The target is an isochorismatase from Bacillaceae, or possibly one domain of it.

Target sequence: MTRTALLIIDVQNGMFKRGSSVCNDAKLLYNLKKVTASAKSEGMPIFYIQHETKGKQLNRNSIEWQIHPFFKVEKDDEVIHKTTPDSFHQTNLEQKLRDRQIQHLVISGIQTEVCVDTTCRSAFSKGFSIDLILDAHSTWSSPDLSAHKIIQHHNRTLGWFTNLLSTDGFVERLK

Starting nanobody, numbered sequentially along the chain: DVQLQASGGGSVQAGGSLRLSCVASQNLPTDTVMGWYRQVPGSQRERVALIMNRLTDYAGSVEGRFTISRDNAKNSIYLQMNNLKPEDSAVYYCRATGENDYWGQGTQVTVSS

Structure prediction before any mutation:
């Protein structure tokens, strides 16, 4: 198998405490935990992407900025700090991935139509192949679309440059 | 099929304490996400606290006042609610989320001024 890394995008306390929790919060957390546990048991590197928004919700060192307590960042894990939707933009993510000779990314996290979408497209343009875990990303409803419709829509549109699989499909493939 | 039975609700004055219990009809895997949600009439259910494999998560409005715990031997979770406020008045529902998603019937908590 090609050298692969798991990206966990922006799974931070603020995504669960911003007036209302992200859509399907308990199931998202369950799926993300299965994905991270499976990756860890098979020795797959895990990259936690941690977003910062100065002066507001995801302010550095705030409780909201911290990675959700269900996920323990261990010695072999990486943490990538970002300030834009693109996990690659002005970060050391690409360098750390290339240093490990990683060519394939498994992508999950928050927010479906923003950081997840942007990171998928950026990774594709940089020559990575991508699996998107279709039931391990989520968002909030907007005035125009329910969160459910946003998630379904992006699973279809991101299929142009990612392979889609479920949490269970990912776990089974690693065994 | 799993059934969740919530209990322990009641009426208390502000500043008081209550302990909610939720018993599952069968053993659930330790990686099941279990927890409590609450709802006032006309609003969506809101997350109160979650627990998975001894890891906990709290809504900001209850952090420091509420404690969730799990007893796997009794197929149960608990919510210890201290320093209760009138804003905590709601129907409290327990939930278990894993391969399947189960909800309890709910238990009423009423906090008077």
């Amino acid at each position: 198998m090609t050298r692969t890394a798991l990206l966990i995008i922006d799974v931070q306390n603020g995504m669960f405490k911003r007036g209302s929790s992200v859509c399907n919060d308990a199931k998202l957390l369950y799926n993300l935990k299965k994905v991270t546990a499976s990756a860890k048991s098979e020795g797959m590197p895990i990259f936690y992407i941690q977003h910062e928004t100065k002066g507001k919700q995801l302010n550095r060192n705030s409780i909201e900025w911290q990675i959700h307590p269900f996920f323990k960042v261990e010695k072999d894990d990486e943490v990538i700090h970002k300030t834009t939707p693109d996990s690659f933009h002005q970060t050391n993510l690409e360098q750390k991935l290339r240093d490990r000779q990683i060519q394939h990314l498994v992508i999950s996290g928050i927010q479906t139509e923003v950081c997840v979408d942007t990171t998928c497209r950026s990774a594709f343009s940089k020559g990575f192949s991508i699996d998107l875990i279709l039931d391990a990303h989520s968002t909030w409803s907007s005035p125009d679309l329910s969160a459910h419709k946003i998630i379904q829509h992006h699973n279809r549109t991101l299929g142009w440059f990612t392979n889609l699989l479920s949490t269970d499909g990912f776990v089974e493939r690693l065994k | 099929d799993v059934q969740l039975q919530a209990s322990g609700g009641g009426s208390v004055q502000a500043g008081g304490s209550l302990r909610l219990s939720c018993v599952a009809s069968q053993n659930l895997p330790t990686d099941t996400v279990m927890g409590w949600y609450r709802q006032v009439p006309g609003s969506q259910r809101e997350r109160v606290a979650l627990i998975m494999n001894r890891l906990t998560d709290y809504a900001g409005s209850v952090e420091g006042r509420f404690t969730i715990s799990r007893d796997n031997a009794k197929n149960s979770i608990y919510l210890q609610m201290n320093n209760l406020k009138p804003e905590d008045s709601a129907v409290y529902y327990c939930r278990a989320t894993g391969e399947n998603d189960y909800w309890g019937q709910g238990t009423q908590v009423t906090v008077s001024s």

Every structure and binding effect described here is inferred by computation, and none has been measured.

We begin with a variant combining p.Asp57Glu and p.Tyr58Ile in CDR2 with p.Thr97Ser in CDR3. Asp57 hydrogen-bonds to the target's His68, Tyr58 grazes its Lys17, and Thr97 rests against its Ala26 and Lys27. The modelled interaction gets much weaker, so we keep the starting design. Glu57 spreads over His68, Pro69 and Phe70 without the hydrogen bond, and Ile58 makes no lasting contact. Elsewhere, the binder's Glu46 gains a salt bridge to the target's Arg18, while its Glu99 lets go of the target's Tyr30 and Lys34. The lost polar contacts may matter, but we cannot single out a substitution.

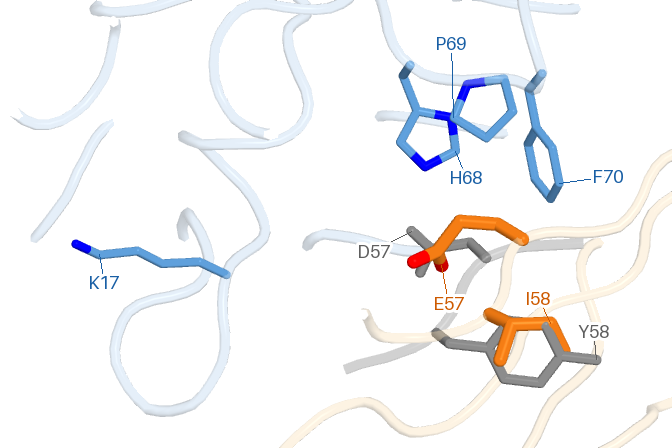
Substitutions p.Asp57Glu and p.Tyr58Ile near the target's Lys17, His68, Pro69 and Phe70, with old side chains in gray, new ones in orange and target residues in blue. Dashes in these pictures mark polar contacts in a single prediction; a bond that most other predictions lack is treated as absent in the text.

Now take p.Asp31Asn in CDR1, with p.Leu50Phe and p.Asp57Gly in CDR2. Asp31 only brushes the target's Tyr30, Leu50 lies at the edge of its Leu29 and Phe70, and Asp57 bonds to its His68. This set is predicted to be strongly deleterious and is dropped. No reliable binding pose emerges. Glycine removes the side chain that meets His68, and phenylalanine may crowd position 50, though both explanations are guesses.

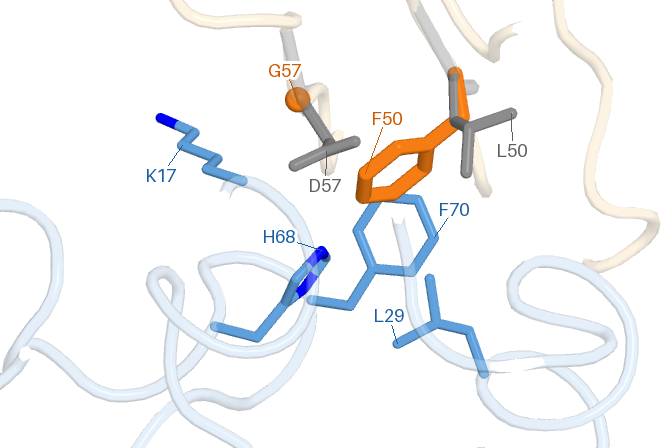
Substitutions p.Asp57Gly and p.Leu50Phe, laid onto the earlier pose beside the target's Leu29, His68 and Phe70.

Moving to CDR3, we have p.Arg95Trp, p.Gly98Ile and p.Glu99Gln. Arg95 forms a salt bridge with the target's Asp25, and the Gly98 backbone bonds to its Lys27. Glu99 engages the target's Tyr30 and Lys34, close to the like charge of Asp168. Binding is predicted to suffer badly, and the starting design stays. The model cannot place this variant with confidence, plausibly because both salt bridges disappear just as a branched side chain replaces a flexible glycine.

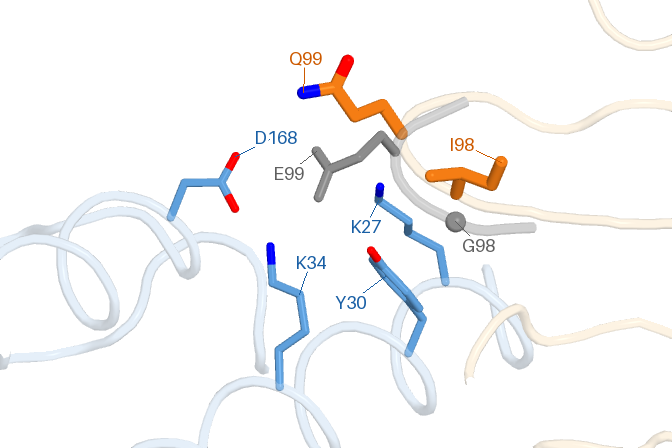
Substitutions p.Glu99Gln and p.Gly98Ile, superimposed on the earlier pose near the target's Lys27, Tyr30, Lys34 and Asp168.

The next variant carries p.Asp57Thr, p.Tyr58Phe and p.Glu99Asp. The old residues meet the target at His68, lightly at Lys17, and at Tyr30 and Lys34, respectively. Together, the substitutions are predicted to be highly deleterious, and we leave them behind. Asp99 preserves the glutamate's contacts. Thr57 touches His68 and Phe70 but makes no hydrogen bond, Phe58 has no stable partner, and the binder's Arg47 stops packing against the target's Phe16. That casts suspicion on the CDR2 changes, without isolating either.

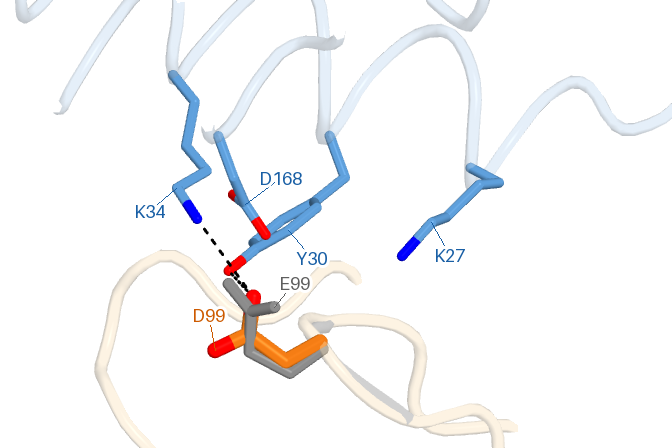
Substitution p.Glu99Asp, with the target's Lys27, Tyr30, Lys34 and Asp168.

Consider p.Thr97Ala by itself. This CDR3 threonine sits against Ala26 and Lys27, on a target helix. The substitution is predicted to be beneficial, and the variant becomes the running best. Ala97 touches only Ala26, while the binder's Glu99 gains a backbone hydrogen bond to Lys27 and loses its bond to Tyr30. A small nonpolar side chain may let the loop settle more comfortably against the helix.

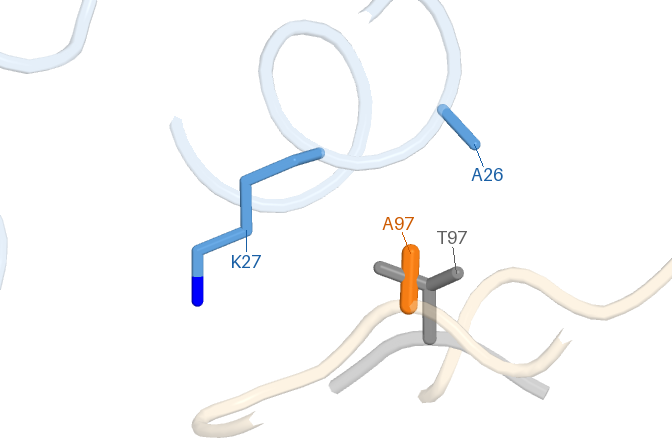
Substitution p.Thr97Ala, beside the target's Ala26 and Lys27.

On that background comes p.Leu50Asp, at a CDR2 leucine that now contacts the target's Ala26. The modelled interaction becomes far weaker, so leucine stays. There is no dependable pose to inspect, but the likely cost is burying a charge, stripped of its water, against a nonpolar surface.

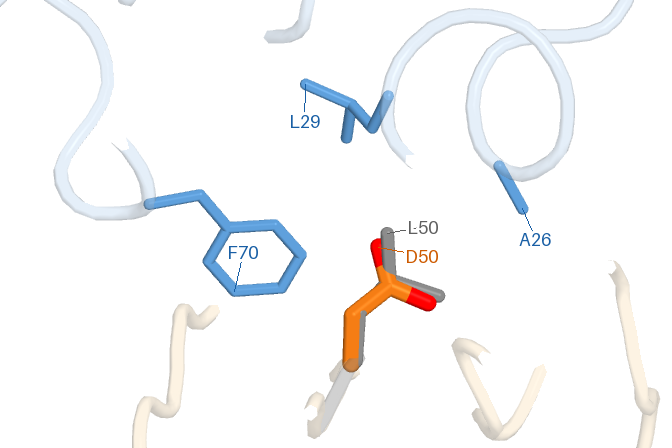
Substitution p.Leu50Asp, placed on the earlier pose near the target's Ala26, Leu29 and Phe70.

With p.Met52Trp, we enlarge a CDR2 residue lying against the target's Lys33 and Phe70. The predicted effect is neutral, and methionine is retained. Tryptophan keeps the same partners, while the binder's Asp57 loses a contact with Phe70 and its Arg47 comes near the like charge of the target's Lys17. The site seems to have room for a large ring without rewarding it.

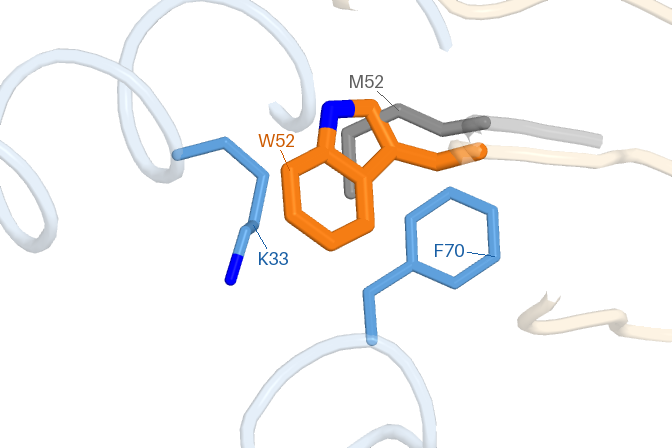
Substitution p.Met52Trp, with the target's Lys33 and Phe70.

Over in CDR1, p.Thr32Val exchanges a hydroxyl for a methyl group at a residue that just skims the target's Tyr30. The modelled interaction gets stronger, and Val32 joins Ala97 in the running best. Valine touches Tyr30 just as lightly, so the contacts do not explain the gain.

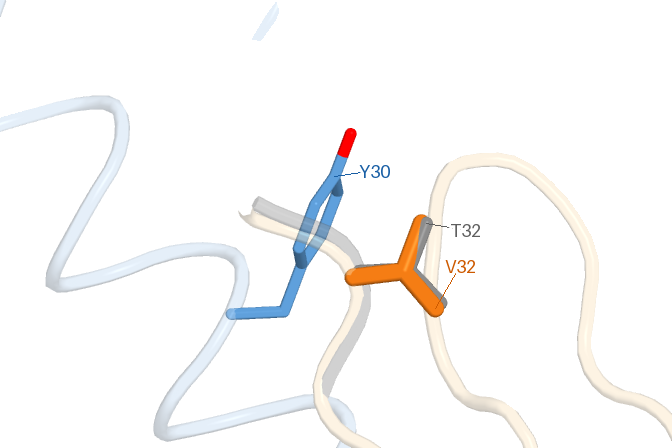
Substitution p.Thr32Val, next to the target's Tyr30.

Next come p.Leu50Ser, p.Ile51Met and p.Gly98Phe. Leu50 leans on the target's Ala26, Ile51 scarcely reaches its Phe70, and the Gly98 backbone bonds to its Lys27. The combination is predicted to be severely deleterious and is discarded. No convincing pose is found. Serine gives up nonpolar bulk, and phenylalanine may not fit where glycine approaches the helix, but we cannot separate these effects.

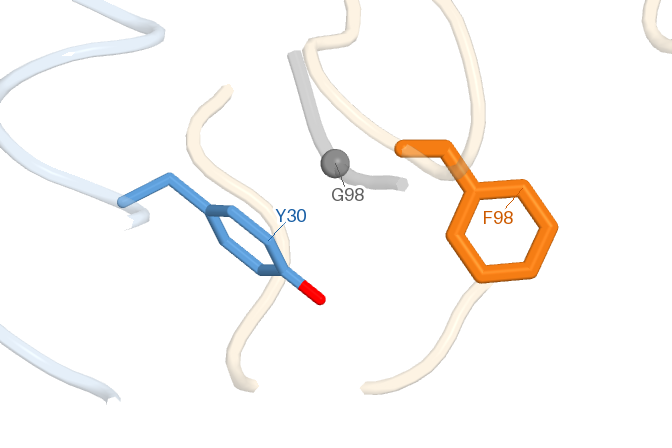
Substitution p.Gly98Phe, overlaid on the earlier pose near the target's Tyr30.

Another variant brings together p.Arg54Lys and p.Leu55Lys in CDR2 with p.Glu99Asp. Arg54 has no regular contact, Leu55 rests on the target's Phe70, and Glu99 at this stage holds only its backbone bond to Lys27. The prediction is a beneficial one, and all three substitutions enter the running best. Lys54 remains unengaged, and Lys55 still lies on Phe70, despite the nearby positive charge of the target's Lys33. Asp99 keeps the backbone bond and restores the hydrogen bond to Tyr30 and the salt bridge to Lys34, though it sits near Asp168. The binder's Val33 also reaches the target's Leu29. The restored polar contacts are an attractive explanation, but p.Glu99Asp is not tested alone, and it also appears in an earlier variant that fares poorly.

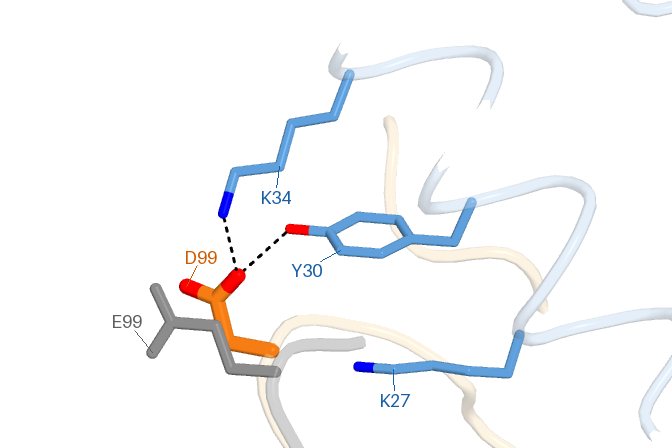
Substitution p.Glu99Asp, among the target's Lys27, Tyr30 and Lys34.

At that same position, p.Asp99Met replaces the carboxylate that engages the target's Tyr30 and Lys34. The modelled interaction weakens, and we keep aspartate. Methionine retains only the backbone bond to Lys27. Apparently the side chain's polar contacts are worth more than relief from the repulsion by Asp168.

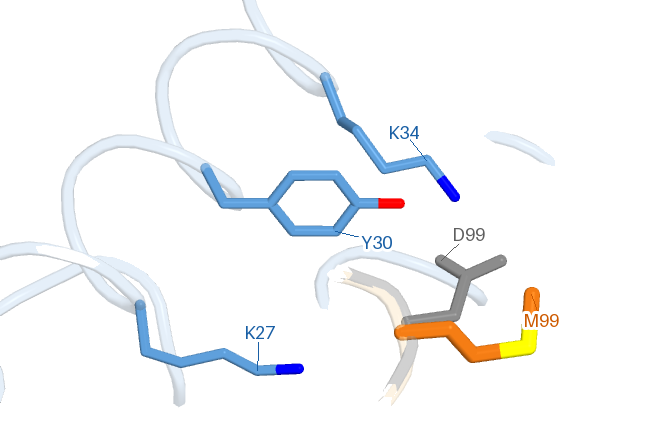
Substitution p.Asp99Met, with the target's Lys27, Tyr30 and Lys34.

We turn to p.Leu50Ile, p.Lys55Leu and p.Asp101Thr. Leu50 now contacts both Ala26 and Phe70 of the target, Lys55 also lies on Phe70, and Asp101 in CDR3 is only marginally in touch with its Asn24. These substitutions are predicted to be very deleterious, and none is kept. The pose becomes too uncertain to read. Since earlier designs dock with Leu55, the other substitutions are likelier culprits. Isoleucine branches closer to the backbone than leucine and might fit poorly at position 50.

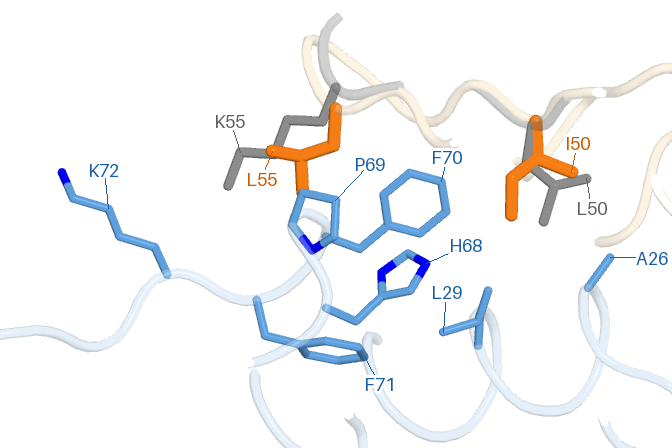
Substitutions p.Lys55Leu and p.Leu50Ile, set onto the earlier pose near the target's Ala26, Leu29, His68 and Phe70.

Here is p.Asp57Glu on its own. In the running best, Asp57 rests against the target's His68 without a hydrogen bond. Lengthening it is predicted to be deleterious, so aspartate remains. Glu57 actually gains a hydrogen bond to His68 and reaches Pro69, but the binder's Leu50 loses the target's Ala26. The longer side chain may nudge CDR2 out of its seat.

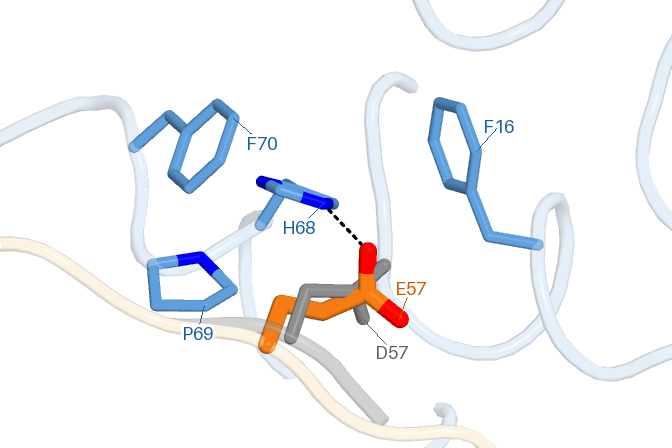
Substitution p.Asp57Glu, near the target's Phe16, His68, Pro69 and Phe70.

Substitution p.Asp57Tyr puts an aromatic ring in place of that same aspartate against the target's His68. The modelled interaction is much weaker, and the running best is unchanged. Tyrosine reaches the target's Phe16, Lys17, His68 and Pro69, yet the binder's Leu50 again loses Ala26, and its Val33 loses Leu29. As with glutamate, extra contact here seems to come at the expense of packing on the helix.

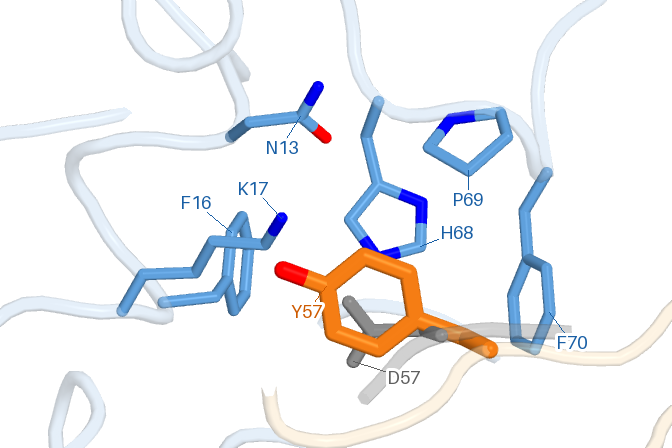
Substitution p.Asp57Tyr, among the target's Phe16, Lys17, His68 and Pro69.

In p.Asp99Tyr, the ring instead replaces the aspartate that pairs with the target's Lys34 and bonds to its Tyr30 and Lys27. This is predicted to be deleterious, and Asp99 stays. Tyr99 makes backbone hydrogen bonds to Lys27 and Tyr30 and lies against the target's Asp168, but has no salt bridge. Together with the methionine result, that suggests the negative charge matters.

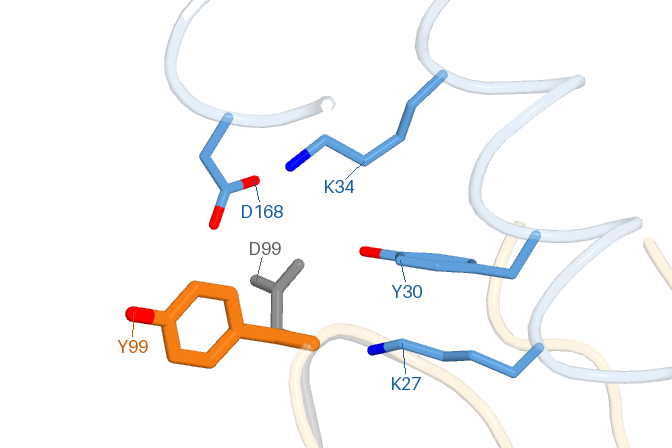
Substitution p.Asp99Tyr, with the target's Lys27, Tyr30, Lys34 and Asp168.

The best design overall carries p.Thr32Val, p.Arg54Lys, p.Leu55Lys, p.Thr97Ala and p.Glu99Asp. Its modelled interaction is far stronger than the starting design's, and its interface is predicted with confidence.

Final nanobody: DVQLQASGGGSVQAGGSLRLSCVASQNLPTDVVMGWYRQVPGSQRERVALIMNKKTDYAGSVEGRFTISRDNAKNSIYLQMNNLKPEDSAVYYCRAAGDNDYWGQGTQVTVSS

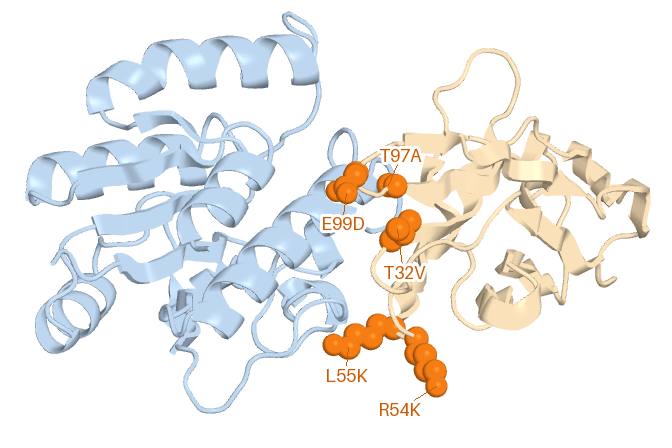
The whole final complex, with the target in pale blue, the binder in pale orange and side chains that differ from the start as orange spheres.

So what does this target want? The predictions favor nonpolar packing on its Ala26, Leu29, Tyr30 and Phe70, supplied by the binder's Val33, Leu50, Met52 and a small Ala97. Position 52 tolerates tryptophan, and valine is preferred to threonine at 32. Around that patch, the models place complementary polar groups. The binder's Tyr37, Arg47 and Arg95 converge on the target's Asp25, and its Glu63 pairs with Lys17, although none of these is tested alone. In CDR3, the predictions favor glycine at 98 against Lys27 and a carboxylate at 99 facing Tyr30 and Lys34.

They argue against larger side chains at binder position 57, where a short aspartate suits the target's His68, and against removing the charge at 99. They also disfavor a charge at 50 and, less certainly, any other replacement of that leucine, bulk at 98 or loss of Arg95. Above all, they favor preserving the packing on the target's helix over adding contacts beside it.